User: The target is a DUF503 domain-containing protein: MTLATLRLELRVGNCESLREKRRRMQAIMSKLRQHFNVSITEDGRIDDPAHALLIVAVVGRTRRDTRETLDRVADAVAAYPRAELLSQVITEV

The starting binder is a nanobody, numbered sequentially: QVQLVESGGGLVQAGGSLRLSCAVSGRTSSVKAVGWFRQAPGKEREFVAGIGWIIDVTYVADSAKGRFTISRDNAKNSVYLQMDSLKPEDTALYYCAAAVRRPSGGYRRESDYGYWGQGTQVTVSS

The two are predicted to dock like this:
Amino acid sequence: MTLATLRLELRVGNCESLREKRRRMQAIMSKLRQHFNVSITEDGRIDDPAHALLIVAVVGRTRRDTRETLDRVADAVAAYPRAELLSQVITEV
Amino acid sequence: QVQLVESGGGLVQAGGSLRLSCAVSGRTSSVKAVGWFRQAPGKEREFVAGIGWIIDVTYVADSAKGRFTISRDNAKNSVYLQMDSLKPEDTALYYCAAAVRRPSGGYRRESDYGYWGQGTQVTVSS
């Protein structure tokens, strides 16, 4: 049994306001929760209209399973056309 | 190891519609996105539209925005390009392609696509 986390740093481009950025981030997180069996939250930069930090957590049977899930989450986020993935860090607990 | 087969091309009058299909087979678990590209005679191949394979977030080039819609049928491993309000300048050989590497910037770059179909011809007459 393995617990792993993914920390994602994003540039959120072309937002006219902090409200628009927050709405876009909520939409992304909602889609991720629907598609993956993970826990997800923002971890800072809530008041930054151009950047976001996401934390994603998953429990699995093996380190391979948890890494595969988190890699797929990162792939999904990278596909969003108005979000640029700046960094990703996987930590196994 | 991914194969893509396009269908649905043909001849249509300006203002008309066509729906292109792309059947994806082989090692589909490695696919991260599917894109449609087109190449008119004497021109460079250009991006038209793309869709994520994991989450179906869509992405349409400015030249096709509002006229073309990309969608996906997960059960059939198929991707569709609905083309409405067609113009003679849309005449081209249309390719579907699969990306198996993580891109930056939303799968618009041709270099992110490692597997390609043979193409289907779309001809729009005036």

Model: All structures and binding outcomes here are predictions from modeled complexes, not measurements.

User: How does a binder with leucine in place of Ile54, isoleucine in place of Tyr59 and asparagine in place of Tyr107 fare?

Model: Far worse, by prediction, with no reliable pose. Originally, Ile54 rests against the target's Phe36, Arg72, Asp75 and Ala76, Tyr59 against its Pro81, and Tyr107 against its Ala79. Any of these mutations could disturb the packing, so the start remains the working design.

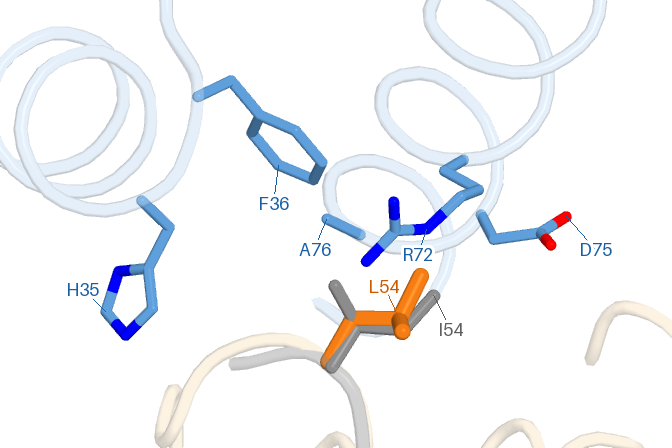
Leucine replaces Ile54 near target Phe36, Arg72, Asp75 and Ala76, with the old side chain gray, the new orange and target residues blue. Only one of the repeated predictions is pictured each time, with dashes for its possible hydrogen bonds; only those that persist from model to model count as bonds in the text.

User: True or false: asparagine in place of Gly106 strengthens binding.

Model: True, predicted binding improves, and this becomes the working design. Like the glycine, the asparagine only grazes the target around Ala78 and Pro81, but binder Tyr107 gains packing on target Ala78. Replacing flexible glycine may steady the CDR3 loop.

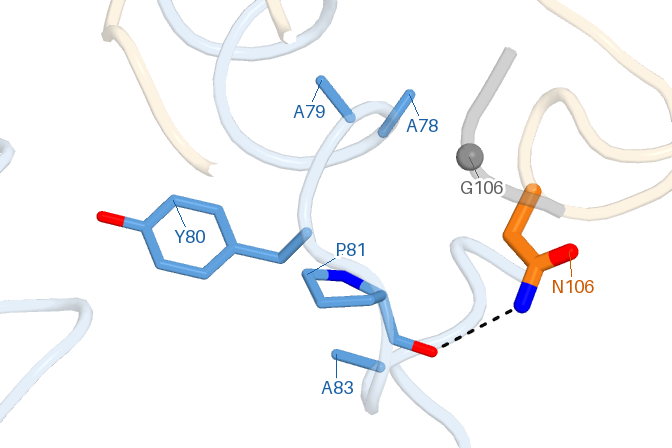
Asparagine replaces Gly106 near target Ala78, Tyr80, Pro81 and Ala83.

User: Would leucine in place of Ile55, asparagine in place of Arg102 and phenylalanine in place of Gly105 leave binding unaffected?

Model: No, predicted binding drops sharply, and no dependable pose emerges. Ile55 normally nestles against the target's Lys31, Leu32, His35 and Ala76, while Gly105 just brushes its Glu84. Arg102 forms a salt bridge with target Asp75, which neutral asparagine cannot reproduce, though that loss isn't isolated here.

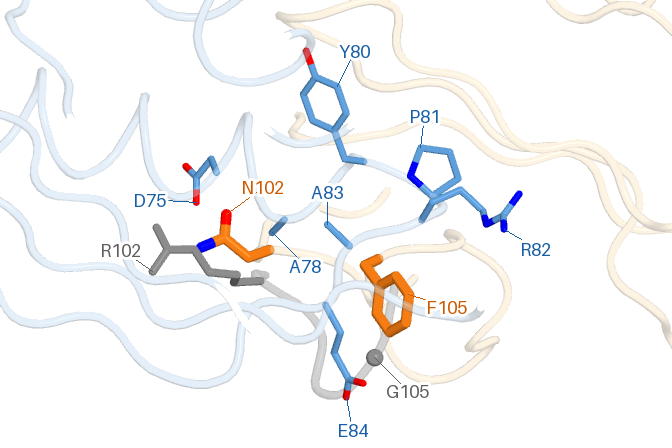
Asparagine replaces Arg102 and phenylalanine replaces Gly105, overlaid on the earlier pose near target Asp75, Ala78 and Glu84.

User: How does tyrosine in place of Ile55 compare with the working design?

Model: It is predicted to fare far worse, without a credible pose. Isoleucine's compact, branched side chain sits between target helices, against Leu32, His35 and Ala76. A large ring with a polar tip probably fits that space poorly.

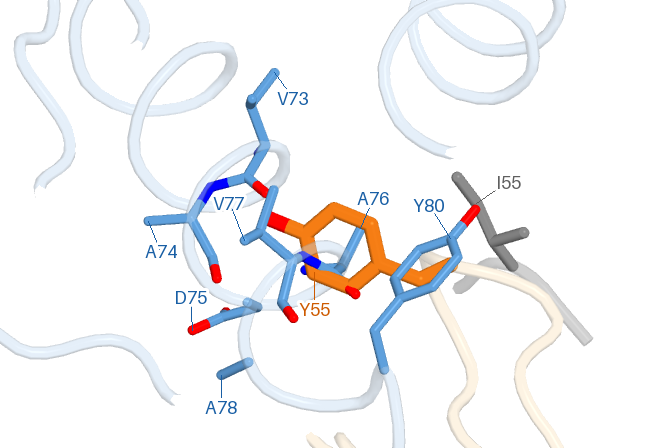
Tyrosine replaces Ile55, overlaid on the earlier pose near target Asp75, Ala76 and Tyr80.

User: True or false: valine in place of Ile54, lysine in place of Ile55 and arginine in place of Tyr59 strengthen binding.

Model: False; modeled binding is far weaker, and the pose is uncertain. Valine shortens the side chain against target Phe36, while lysine and arginine bring charge to packing sites at target Leu32 and Pro81. Lysine may also be repelled by target Lys31.

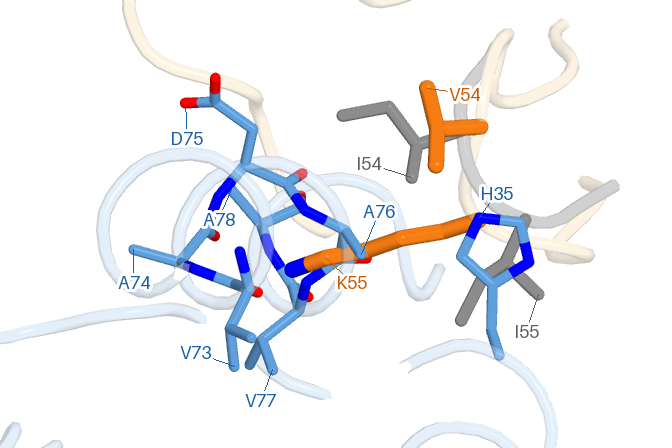
Valine replaces Ile54 and lysine replaces Ile55, overlaid on the earlier pose near target His35 and Ala76.

User: Is binding unaffected by glutamate in place of Arg102, methionine in place of Tyr107 and leucine in place of Arg108?

Model: No, it is expected to fall steeply, with no trustworthy pose. Glutamate would face target Asp75 with a like charge, a plausible cause. The variant also gives up Tyr107's ring against target Ala78 and Ala79, and changes Arg108, which skims target Pro81.

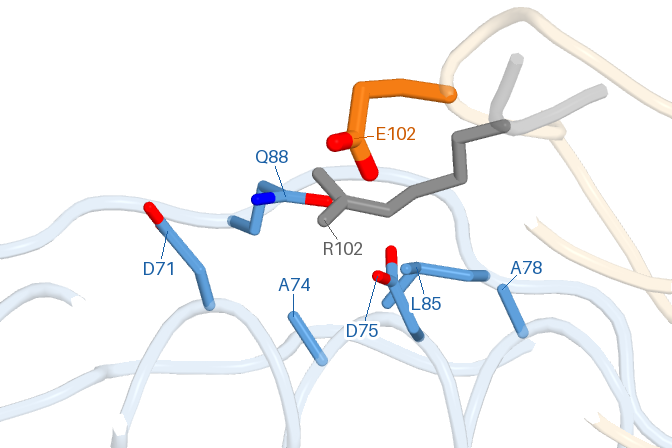
Glutamate replaces Arg102 near target Asp71, Asp75 and Gln88.

User: How does the variant with tryptophan in place of Val57, leucine in place of Pro103 and lysine in place of Gly105 fare?

Model: Far better in the prediction, making it the working design. Valine touches the target's Ala79, Tyr80 and Pro81; tryptophan keeps these and reaches Ile28, Lys31 and Ala76. Lys105 forms a salt bridge with target Glu84, despite lying near target Arg11, while Leu103 makes no lasting contact. Broader nonpolar packing and charge pairing may both help.

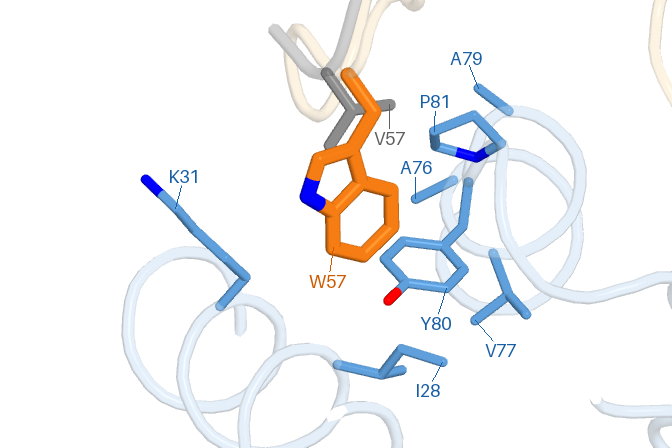
Tryptophan replaces Val57 near target Ile28, Lys31, Tyr80 and Pro81.

User: True or false: leucine in place of Thr58, phenylalanine in place of Tyr59 and asparagine in place of Tyr107 strengthen binding.

Model: False; computed binding weakens. Positions 58 and 59 meet target Pro81 much as before. Asn107, however, loses tyrosine's packing on target Ala78 and Ala79 and its hydrogen bond to the Asp75 backbone, suggesting that it is too short.

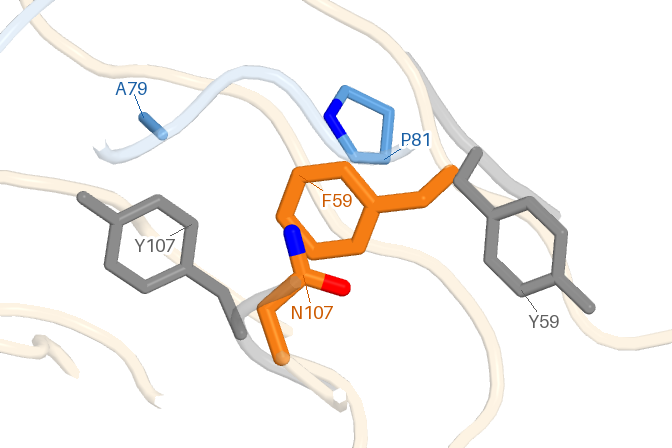
Asparagine replaces Tyr107 and phenylalanine replaces Tyr59 near target Ala79 and Pro81, with the old binder overlaid on the new pose.

User: Would valine in place of Arg102 leave binding unaffected?

Model: No, predicted binding drops. Arginine pairs with target Asp75, packs against Ala78 and hydrogen-bonds to Gln88, whereas valine holds no stable contact. Binder Tyr107 also loses its hydrogen bond. The site seems to need reach and positive charge.

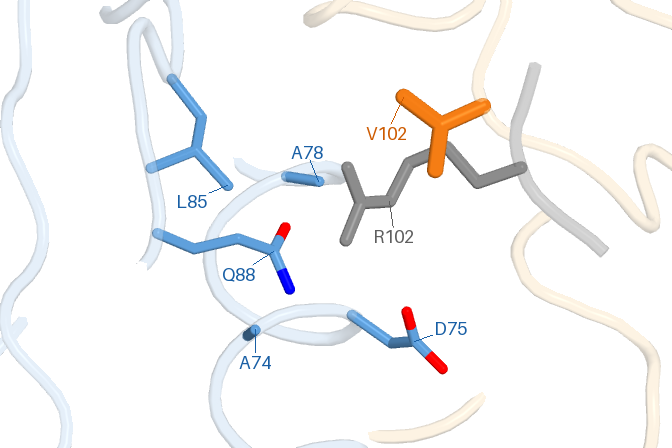
Valine replaces Arg102 near target Asp75, Ala78 and Gln88.

User: How do isoleucine in place of Trp57, glycine in place of Asn106 and phenylalanine in place of Tyr107 fare together?

Model: Far worse, by prediction. Of tryptophan's target contacts, isoleucine retains only Lys31 and Tyr80. Phe107 lacks the hydroxyl for bonding to the target's Asp75 backbone and loses Ala78, while Gly106 undoes an earlier gain. All could contribute.

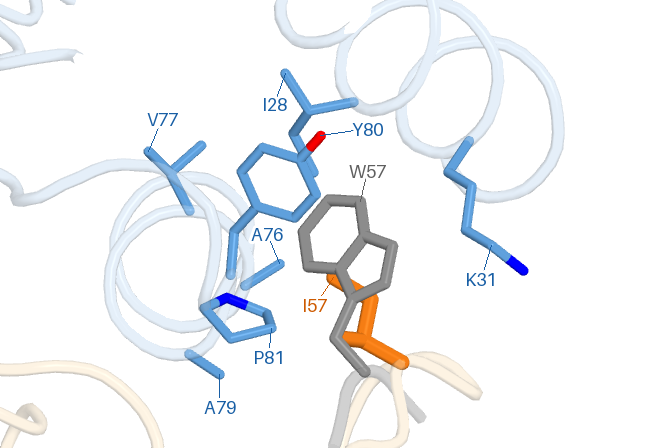
Isoleucine replaces Trp57 near target Ile28, Lys31 and Tyr80.

User: True or false: alanine in place of Trp57, threonine in place of Ser104 and glycine in place of Lys105 strengthen binding.

Model: False; modeled binding is much weaker, and the pose shifts. Alanine keeps only target Tyr80 and Pro81, glycine forfeits the salt bridge to target Glu84, and position 104 stays uninvolved. A new salt bridge from binder Asp56 to target Lys31 apparently cannot compensate.

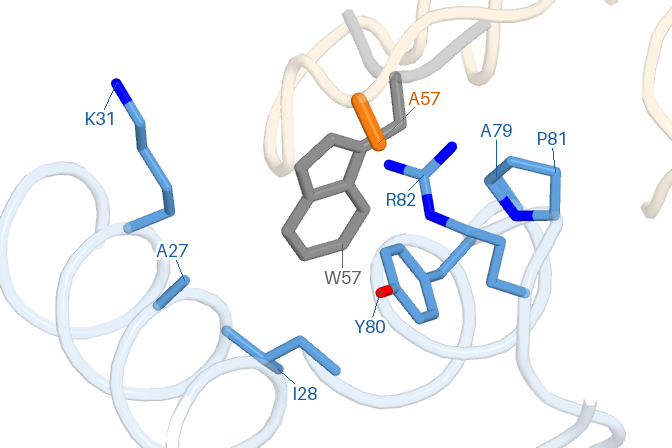
Alanine replaces Trp57 near target Ile28, Tyr80 and Pro81.

User: Is binding unaffected by threonine in place of Ile54, phenylalanine in place of Tyr59 and leucine in place of Arg108?

Model: No, it is expected to decline. The smaller, more polar threonine keeps target Phe36 but loses Arg72 and Ala76, which may explain the drop. Phe59 still rests on target Pro81, while Leu108 loses arginine's glancing contact there.

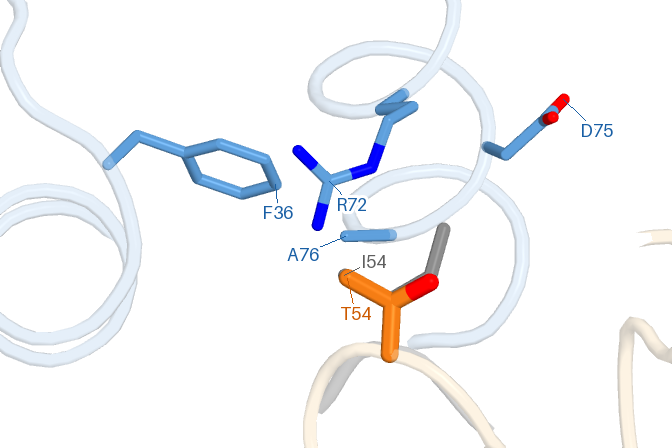
Threonine replaces Ile54 near target Phe36, Arg72 and Ala76.

User: How does the variant with glycine in place of Ala99, glycine in place of Ser104 and alanine in place of Gly114 fare?

Model: Better in the prediction, so it becomes the working design. Gly104 forms a backbone-to-backbone hydrogen bond with Leu85 on a target strand, where serine had no stable contact, and binder Arg102 bonds to the target's Asp71 backbone. Positions 99 and 114 remain out of contact but might alter the loop's shape.

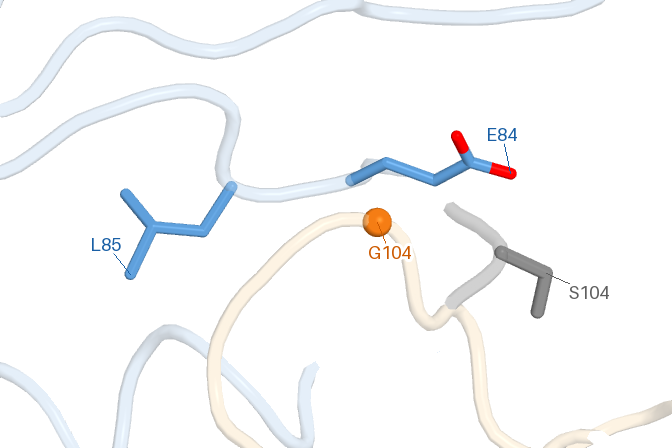
Glycine replaces Ser104 near target Glu84 and Leu85, with the old binder overlaid on the new pose.

User: True or false: valine in place of Trp57, serine in place of Gly104 and glycine in place of Asn106 strengthen binding.

Model: False; predicted binding is far weaker. Valine loses target Ile28, Ala79 and tryptophan's hydrogen bond to the Ala76 backbone. Ser104 keeps the bond to target Leu85, so that bond doesn't require glycine. The smaller residue at 57 and a looser loop at 106 are likelier causes.

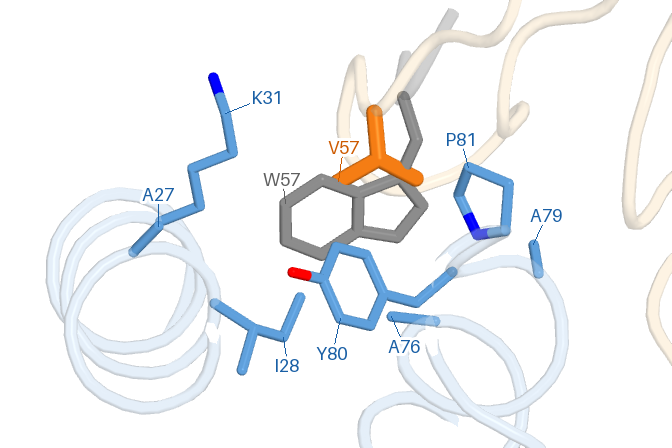
Valine replaces Trp57 near target Ile28, Ala76 and Ala79.

User: Would phenylalanine in place of Tyr59, methionine in place of Arg102 and asparagine in place of Lys105 leave binding unaffected?

Model: No, computed binding falls sharply, and the pose moves. Methionine is long but uncharged, and loses arginine's salt bridges to target Asp71 and Asp75. Phe59 loses target Arg82, position 105 stays peripheral, and the bond to target Leu85 disappears. The missing charge at 102 probably matters.

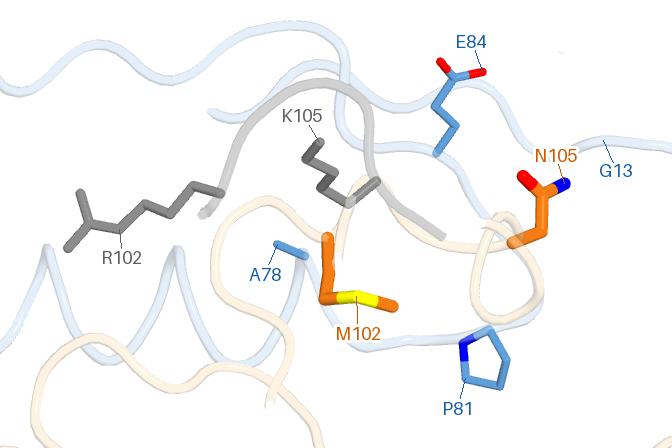
Methionine replaces Arg102 and asparagine replaces Lys105 near target Ala78 and Glu84, with the old binder overlaid on the new pose.

User: How does glutamate in place of Trp57 fare?

Model: Worse, by prediction. Glutamate gains salt bridges to the target's Lys31 and Arg82, but gives up Ile28, Ala79 and the hydrogen bond to Ala76. Charge pairing here seems worth less than tryptophan's broad ring.

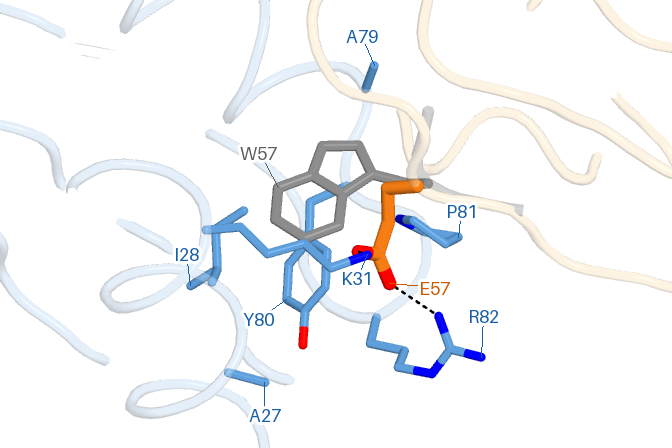
Glutamate replaces Trp57 near target Ile28, Lys31 and Arg82.

User: Which design is best overall?

Model: The one carrying Trp57, Gly99, Leu103, Gly104, Lys105, Asn106 and Ala114, predicted to bind far better than the start: QVQLVESGGGLVQAGGSLRLSCAVSGRTSSVKAVGWFRQAPGKEREFVAGIGWIIDWTYVADSAKGRFTISRDNAKNSVYLQMDSLKPEDTALYYCAAGVRRLGKNYRRESDYAYWGQGTQVTVSS

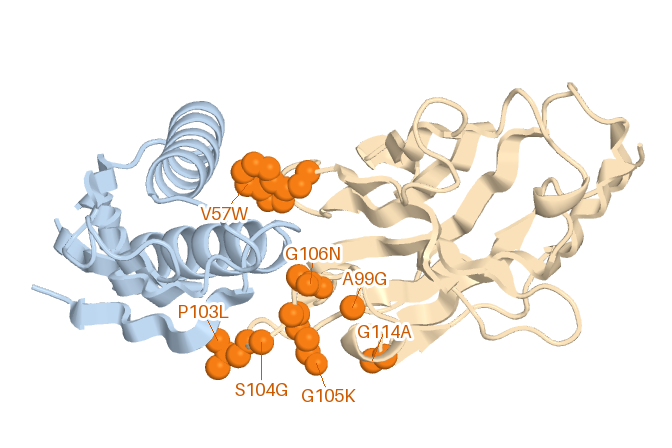
The final complex shows the target pale blue, the binder pale orange and side chains differing from the start as orange spheres.

User: What does this target want from a binder?

Model: The predictions favor nonpolar packing by CDR2, with isoleucines at 54 and 55 against the target's helices and tryptophan at 57 spanning its Ile28 to Pro81. They also favor positive charge at the target's acidic patch, where Arg102 pairs with Asp71 and Asp75, and binder Lys32 with Asp75.

In CDR3, asparagine is preferred to glycine at 106, and the best model has Leu103 and the backbone of 104 against target Leu85, with Arg109 paired to target Glu84. Tyrosines at 59 and 107 cover target Pro81 and Ala79, though they, like Ile54, are never mutated alone.

The predictions argue against a bulky ring at 55, a smaller or acidic side chain at 57, and any loss of positive charge at 102.